Side-chain swaps in an antibody Fv against SepF

The target is the archaeal cell division protein SepF: MEKQQEKTIYLKAYPIRSYDDVKRIKDDVSSGNIVIIRFTPLVKKSLDELSKSVDELYKFVMALGGDIARLGEDRIVITPPGIKIYRESGLKY

The starting Fv, numbered sequentially along VH and along VL: VH: QVQLQQPGAELVKPGASVKMSCKASGYTITDDFMTWVKQRPGQGLEWIGDIYTLYDNINYNEKFKSKATLTVDTSSSTAYMQLRSLTSEDSAVYYCARIKLLGLFWRGYMDYWGQGTSVTVSS VL: DIVLTQSPVSLAVSLGQRATISCRASESLSSAGFNYLYWYQQKPGQAPKLLIYRASNLQSGIPARFSGSGSRTDFTLTIHPVEADDVATYYCQQNLSSPYTFGGGTKLEIK

Predicted starting complex, target first:
Amino acid sequence: MEKQQEKTIYLKAYPIRSYDDVKRIKDDVSSGNIVIIRFTPLVKKSLDELSKSVDELYKFVMALGGDIARLGEDRIVITPPGIKIYRESGLKY
Amino acid sequence: QVQLQQPGAELVKPGASVKMSCKASGYTITDDFMTWVKQRPGQGLEWIGDIYTLYDNINYNEKFKSKATLTVDTSSSTAYMQLRSLTSEDSAVYYCARIKLLGLFWRGYMDYWGQGTSVTVSS
Amino acid sequence: DIVLTQSPVSLAVSLGQRATISCRASESLSSAGFNYLYWYQQKPGQAPKLLIYRASNLQSGIPARFSGSGSRTDFTLTIHPVEADDVATYYCQQNLSSPYTFGGGTKLEIK
């Protein structure tokens, strides 16, 4: 009787502080983990840098087959393939 | 319905300061950036800066950083811009505009504009 | 600073014809496949009005005879067919990088 293999999916939560953090976020999501980033430090530092980071994460997630959405006022959730973010009808993010 | 109401005209003396208002209605003023744009008579448009109080975020065009101060009074849904040390080069129409954000995207677009405040600096 | 150069400075177009307005940026406005270029219409005595966002997306409530195209450094606003109500000055604008800048404007008149 075969043991069921377990693969731990982590929910990782951390701030994004610069564009350089995008690589870590991509790596964590590519590894099959859910990532929640708090963007408050970066928006206070540079709106341009936050905008670049979000553009890149959006393009990455769409190509990967995952999902991405704003979570409340100061967080973004990013998911690997197979995990979708539920959106009620009429919501556009 | 989104509306931005600005006073029509201000006549001011050189060296003085002026504080102009932009009263927002039809949306929650803290949800989006409020931006300010200068237009001298017969000339193009110049971005002054934008303000988003939810994140304590104020971004100035460096050209205007010593000239303009942006604030928001959330209880009255009114944004303000103060211009200081006025010269004839400050005579212009000043617009407020909402920068609409689309969920994830922080580079929004100016979808609603006030009618503008005409500032005349005369000696 | 990113400089936006519009051409022509002015043009006159017959009713029903095509108007083409160019905006050239001193640096690429592309980031991750998005082009951060916007088009505004301004009639005399009025505030600017948004027509096109992110180079090619038509703003809600704007007639389909307005369209935008281009990428990176070269962008075009097209009005076809031109109507009398289109007499205005048209501006491009970028928000890729601070300071955000506008083009010098293009005045459209009816022939």

All structures and binding outcomes here are computed predictions, with no measurements behind them.

The first mutant, VH Tyr55Asp with VH Arg107Tyr and VL Phe34Tyr, greatly weakens predicted binding. In the starting design, VH Tyr55 in CDR-H2 lies against target Phe39 and Val43 and hydrogen-bonds to Arg70 and the Glu73 backbone. VH Arg107 in CDR-H3 forms a salt bridge with target Asp55, while VL Phe34 in CDR-L1 covers that aspartate and target Tyr58. The mutant cannot be placed reliably on the target, and no single swap can be blamed. The starting design remains the running best.

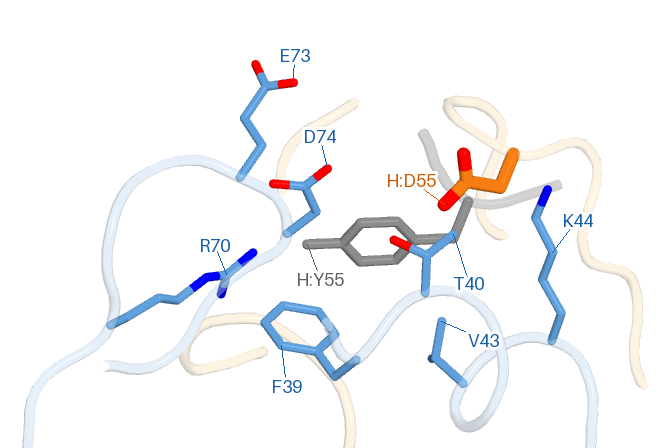
VH Tyr55Asp, overlaid on the earlier pose near target Phe39, Val43, Arg70 and Glu73, with the old side chain gray, the new one orange and target residues blue. Here and below, any dashes link polar atoms that lie close in one sampled model; the text counts only contacts that most of the models share.

Combining VH Asn57Ala, VL Ser30Glu and VL Ser97Lys is expected to improve binding. The alanine, in CDR-H2, gives up a hydrogen bond to the backbone of target Val43. VL position 30 makes no lasting contact before or after, and VL position 97 only grazes target Asp48. VH Leu104 gains contact with target Tyr58, but the swapped residues themselves offer no clear explanation. All three swaps enter the running best.

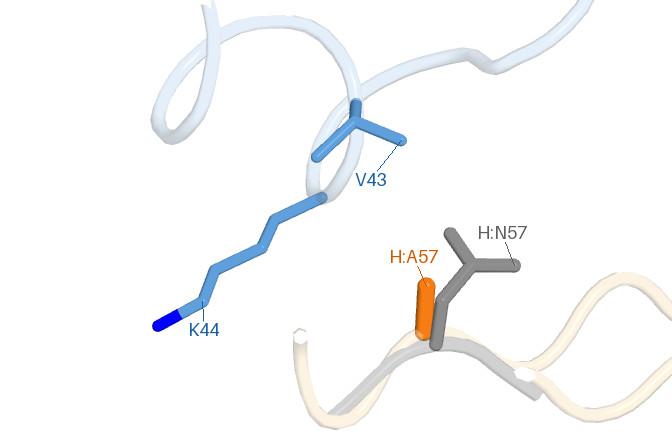
VH Asn57Ala beside target Val43 and Lys44.

VH Tyr55Asn is worth a look, because it impairs predicted binding. Asparagine only brushes target Thr40 and Val43, losing the ring's packing and both its hydrogen bonds. New contacts from VH Tyr52 and VH Asn59 apparently cannot make up for the shorter side chain, and the tyrosine stays.

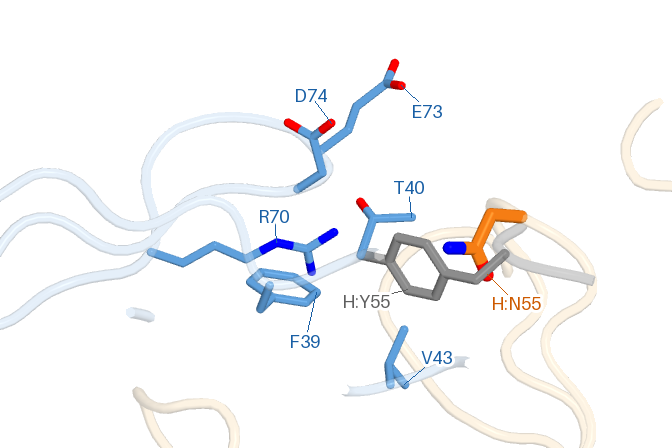
VH Tyr55Asn among target Phe39, Thr40, Val43, Arg70 and Glu73.

Together, VH Leu104Tyr, VL Phe34Leu and VL Tyr100Gly sharply weaken modelled binding. VH Leu104 in CDR-H3 normally sits between the target's helix residues Val54 and Tyr58 and its strand residues Ile68, Ala69 and Ile76. VL Phe34 rests on target Tyr58, and VL Tyr100 in CDR-L3 hydrogen-bonds to target Asp48. Crowding at the first site and lost contacts at the others are plausible causes, but there is no dependable structure to check. None of the swaps is kept.

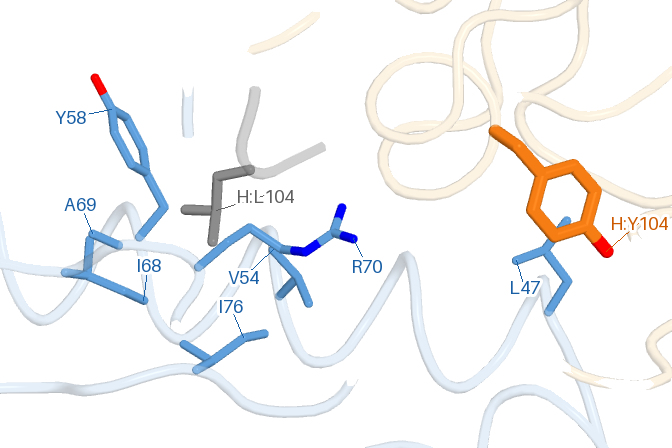
VH Leu104Tyr, overlaid on the earlier pose, with target Val54, Tyr58, Ile68 and Ile76.

The mutant carrying VH Tyr55Arg, VH Ala57Pro and VL Phe34Leu is expected to weaken binding severely. It removes two aromatic rings from the interface, and proline may also distort CDR-H2. Its position on the target is uncertain, so these effects cannot be separated, and it is dropped.

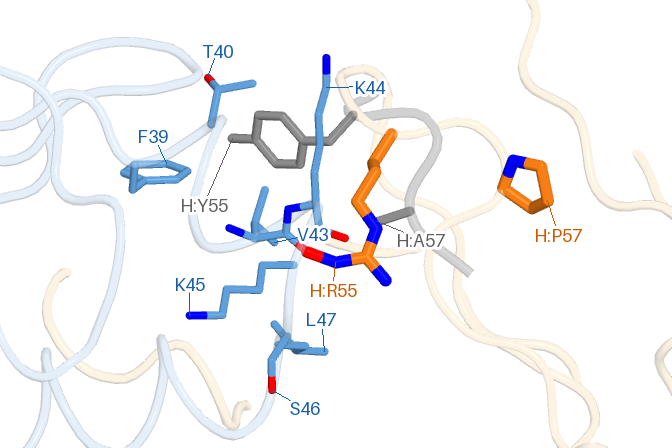
VH Tyr55Arg and VH Ala57Pro near target Phe39, Val43, Lys44 and Leu47.

VL Leu96Trp merits a look, because it impairs computed binding. The leucine, in CDR-L3, scarcely reaches target Asp48, and the much larger indole adds only a glancing contact with Asp55. Meanwhile VH Tyr55, Leu104 and Phe105 lose packing against target Glu73, Tyr58 and Val54, respectively. The bulk may shift the Fv, and the leucine is retained.

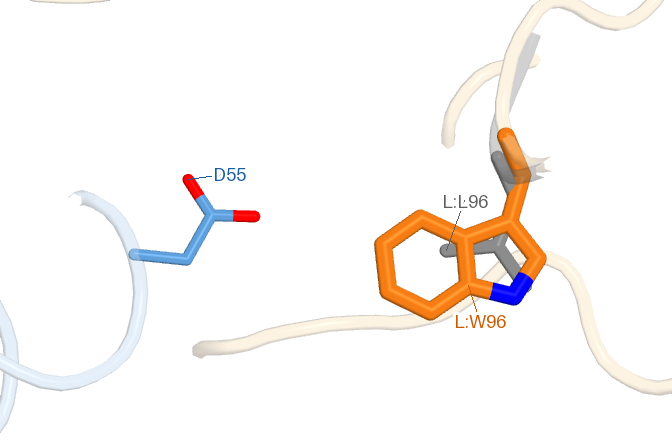
VL Leu96Trp beside target Asp55.

VH Tyr55Glu weakens predicted binding. Glutamate lies against target Thr40 and Lys44 in place of the tyrosine's partners, and it brings a negative charge close to target Asp74. Repulsion may contribute, but neutral asparagine also does poorly here, so the likely common cause is loss of tyrosine's packing and hydrogen bonds. The running best is unchanged.

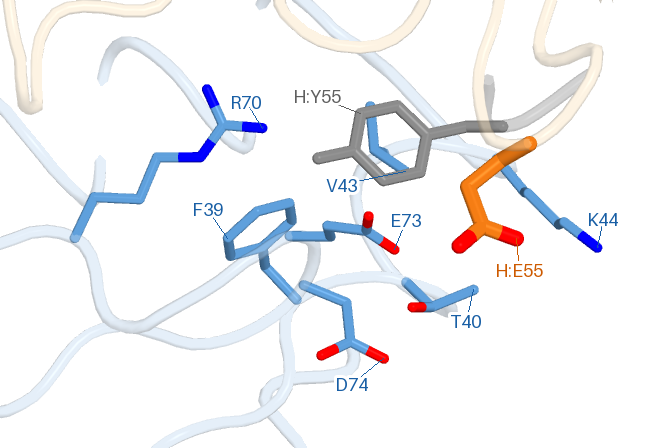
VH Tyr55Glu with target Thr40, Lys44, Glu73 and Asp74.

VH Gly103Ala is expected to weaken binding. Either residue at this CDR-H3 position makes only faint contact with target Arg70 and Tyr93, but in the mutant VH Phe105 loses its packing against target Val54. Glycine permits backbone angles that alanine resists, so it may help the loop seat its neighbors. It stays.

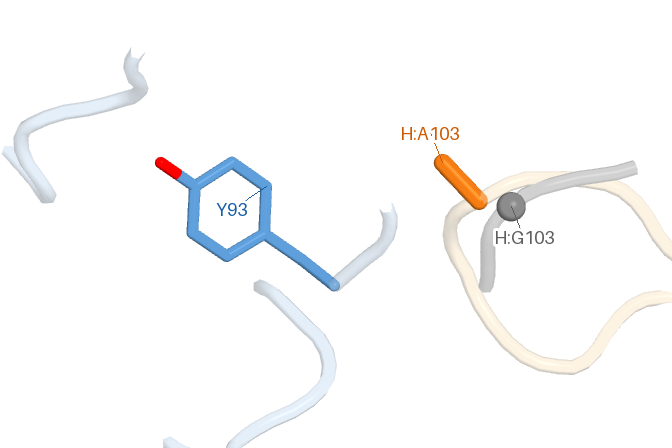
VH Gly103Ala near target Tyr93.

VH Phe105Gly deserves a look, because it badly impairs predicted binding. The phenyl ring covers Val54 and Tyr58 on the target helix, whereas glycine makes no steady contact. Neighboring VH Leu104 also loses target Val54, Tyr58 and Ile76, which suggests that the two side chains work as one hydrophobic unit. Added CDR-H2 contacts do not compensate, and the swap is discarded.

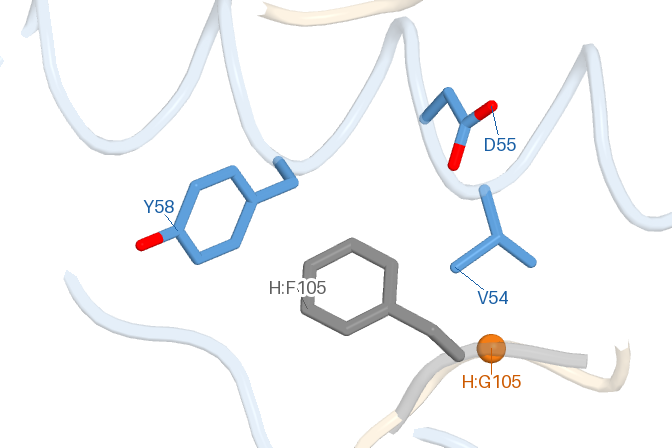
VH Phe105Gly beside target Val54, Asp55 and Tyr58.

VH Asn59Arg has essentially no effect on predicted binding. Where asparagine in CDR-H2 hardly reaches target Leu47, arginine packs against it and forms a salt bridge with Asp48. However, VH Tyr55 trades packing with target Phe39 and Glu73 for Thr40 and Lys44, and VH Arg107 loses target Ser51. Gains and losses seem to cancel, and the running best stands.

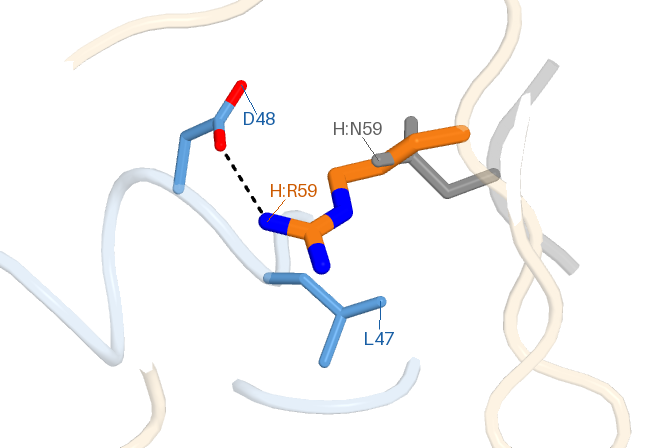
VH Asn59Arg with target Leu47 and Asp48.

VL Ser98Lys is expected to weaken binding greatly. The serine, in CDR-L3, hydrogen-bonds through its backbone to target Asp48, and lysine replaces this with packing and a salt bridge. Elsewhere, VH Tyr55, VH Phe105 and VL Tyr36 each lose a packing contact. Accommodating the long side chain probably costs more than the charge pair returns, so serine is kept.

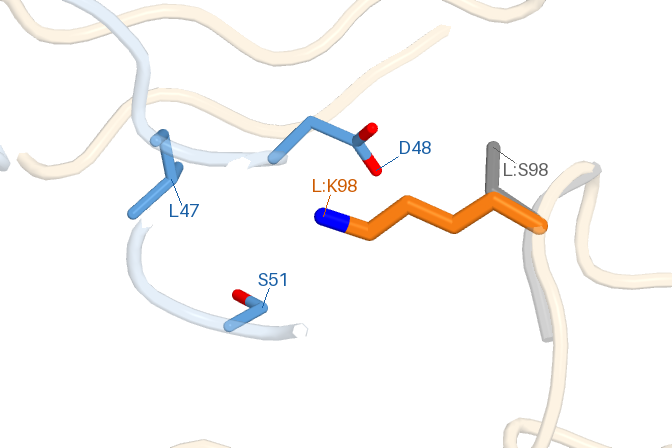
VL Ser98Lys near target Leu47, Asp48 and Ser51, with the old binder overlaid on the new pose.

VH Asp32Tyr is worth a look, because it improves modelled binding. Neither residue at this CDR-H1 position makes steady contact with the target. VH Trp106 gains packing against target Val43, while VL Ala32 loses target Lys59 and VL Tyr36 loses its hydrogen bond and packing with target Asp55. These changes do not readily explain the gain, which may be indirect. The mutant becomes the running best.

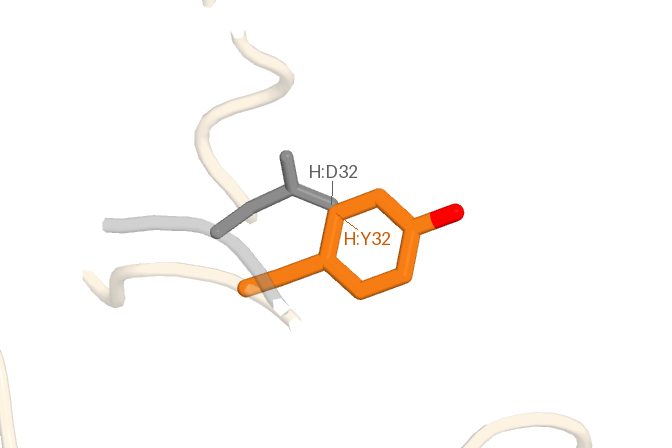
VH Asp32Tyr, with no target residue close enough to draw.

VH Tyr52Val leaves computed binding about the same. The tyrosine, in CDR-H2, rests on target Leu47, while valine only skims Val43 and Leu47, and VH Trp106 loses target Val43. These contacts appear to matter little, but the swap brings no advantage and is not kept.

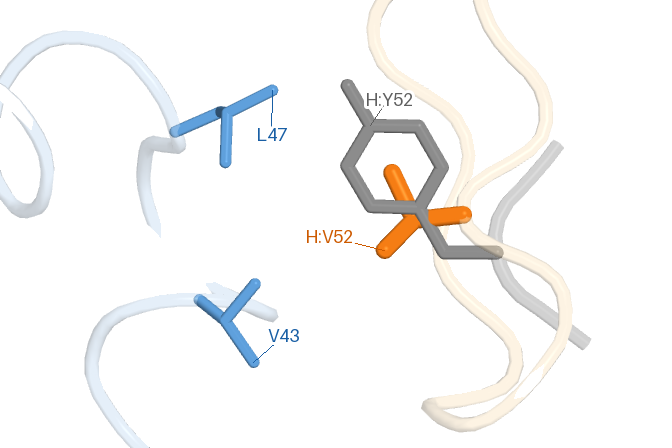
VH Tyr52Val beside target Val43 and Leu47.

Combining VH Leu101Phe, VH Trp106Tyr and VL Tyr36Gln is expected to weaken binding sharply. In the running best, VH Leu101 and VL Tyr36 touch the target only lightly, whereas VH Trp106 in CDR-H3 nestles among target Phe39, Val43, Leu47, Leu50 and Arg70. That makes the tryptophan swap a natural suspect, but three changes and no trustworthy structure leave the cause open. The mutant is set aside.

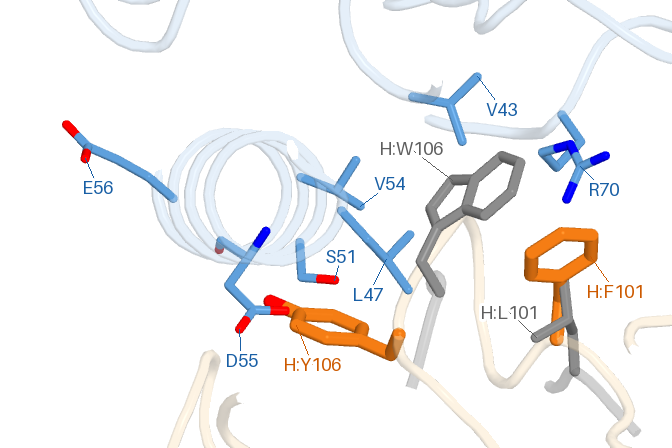
VH Trp106Tyr and VH Leu101Phe, overlaid on the earlier pose, with target Val43, Leu47, Val54 and Arg70.

The mutant with VH Tyr52Leu, VH Ala57Asp and VL Ser31His merits a look, because it severely impairs predicted binding. Beforehand, VH Tyr52 lies against target Leu47, VH Ala57 meets target Lys44, and VL Ser31 in CDR-L1 hydrogen-bonds to target Asp55. Aspartate near a lysine might look attractive, yet no reliable complex emerges, and the individual effects are unknown. The running best holds.

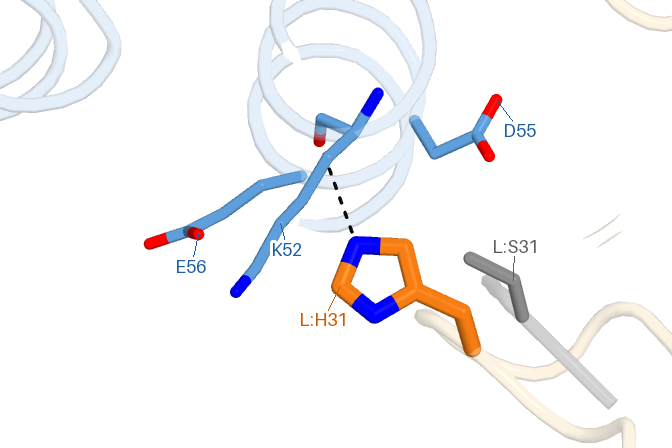
VL Ser31His near target Lys52, Asp55 and Glu56.

VH Trp106Phe improves predicted binding. The smaller ring keeps target Phe39, Leu47, Leu50 and Arg70 and exchanges Val43 for Val54. The backbone of VH Leu104 also gains a hydrogen bond to target Arg70. Phenylalanine seems to fit this largely nonpolar pocket more neatly, letting the loop settle, and it joins the running best.

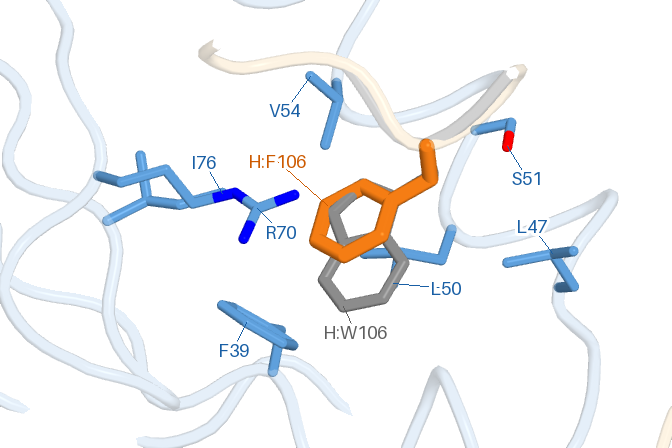
VH Trp106Phe among target Phe39, Leu47, Leu50, Val54 and Arg70.

VH Phe106Tyr is expected to weaken binding greatly. Tyrosine hydrogen-bonds to target Arg70 but no longer packs against Leu47 or Val54. VH Leu104 loses both target Tyr58 and its own backbone bond to target Arg70. One added hydroxyl apparently displaces the ring and unsettles the loop, which may also have hurt the earlier triple mutant with tyrosine here. Phenylalanine stays.

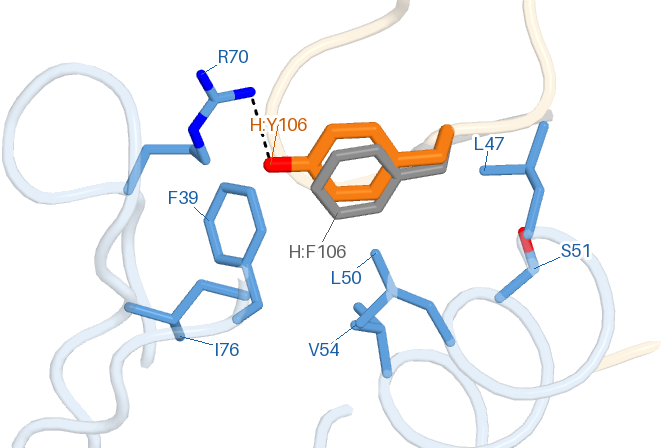
VH Phe106Tyr among target Phe39, Leu47, Leu50, Val54 and Arg70.

The overall best design carries VH Asp32Tyr, Asn57Ala and Trp106Phe with VL Ser30Glu and Ser97Lys. It is predicted to bind far better than the starting Fv, and its interface is modelled with confidence.

Its sequence: VH: QVQLQQPGAELVKPGASVKMSCKASGYTITDYFMTWVKQRPGQGLEWIGDIYTLYDAINYNEKFKSKATLTVDTSSSTAYMQLRSLTSEDSAVYYCARIKLLGLFFRGYMDYWGQGTSVTVSS VL: DIVLTQSPVSLAVSLGQRATISCRASESLESAGFNYLYWYQQKPGQAPKLLIYRASNLQSGIPARFSGSGSRTDFTLTIHPVEADDVATYYCQQNLKSPYTFGGGTKLEIK

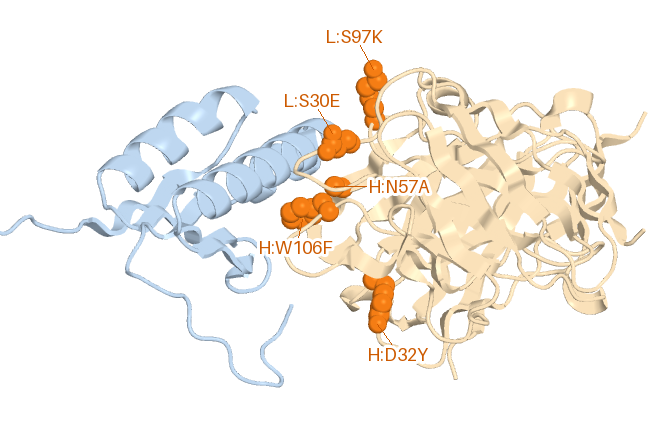
The final complex, with the target pale blue, the binder pale orange and side chains that differ from the start as orange spheres.

The predictions favor a binder built around a hydrophobic CDR-H3. VH Leu104 sits between the target's helix and strands, VH Phe105 covers target Val54 and Tyr58, and VH Phe106 occupies the pocket lined by target Phe39, Leu47 and Leu50, where it outperforms tryptophan and, by a wide margin, tyrosine. Glycine is preferred to alanine at VH 103. In CDR-H2, VH 55 favors tyrosine, which supplies both a ring for packing and a hydrogen bond, while VH 52 and 59 each tolerate a swap.

Around this core, VH Arg107 and VL Ser31 pair with target Asp55, VL Tyr100 and the VL Ser98 backbone bond to target Asp48, and VL Phe34 rests on target Tyr58, though of these only VL Ser98 is tested alone. The predictions argue against removing the rings at VH 55 and 105, adding a hydroxyl at VH 106, or adding bulk at VL 96 and 98. A new salt bridge or hydrogen bond brings no predicted benefit here when it comes at the expense of existing packing.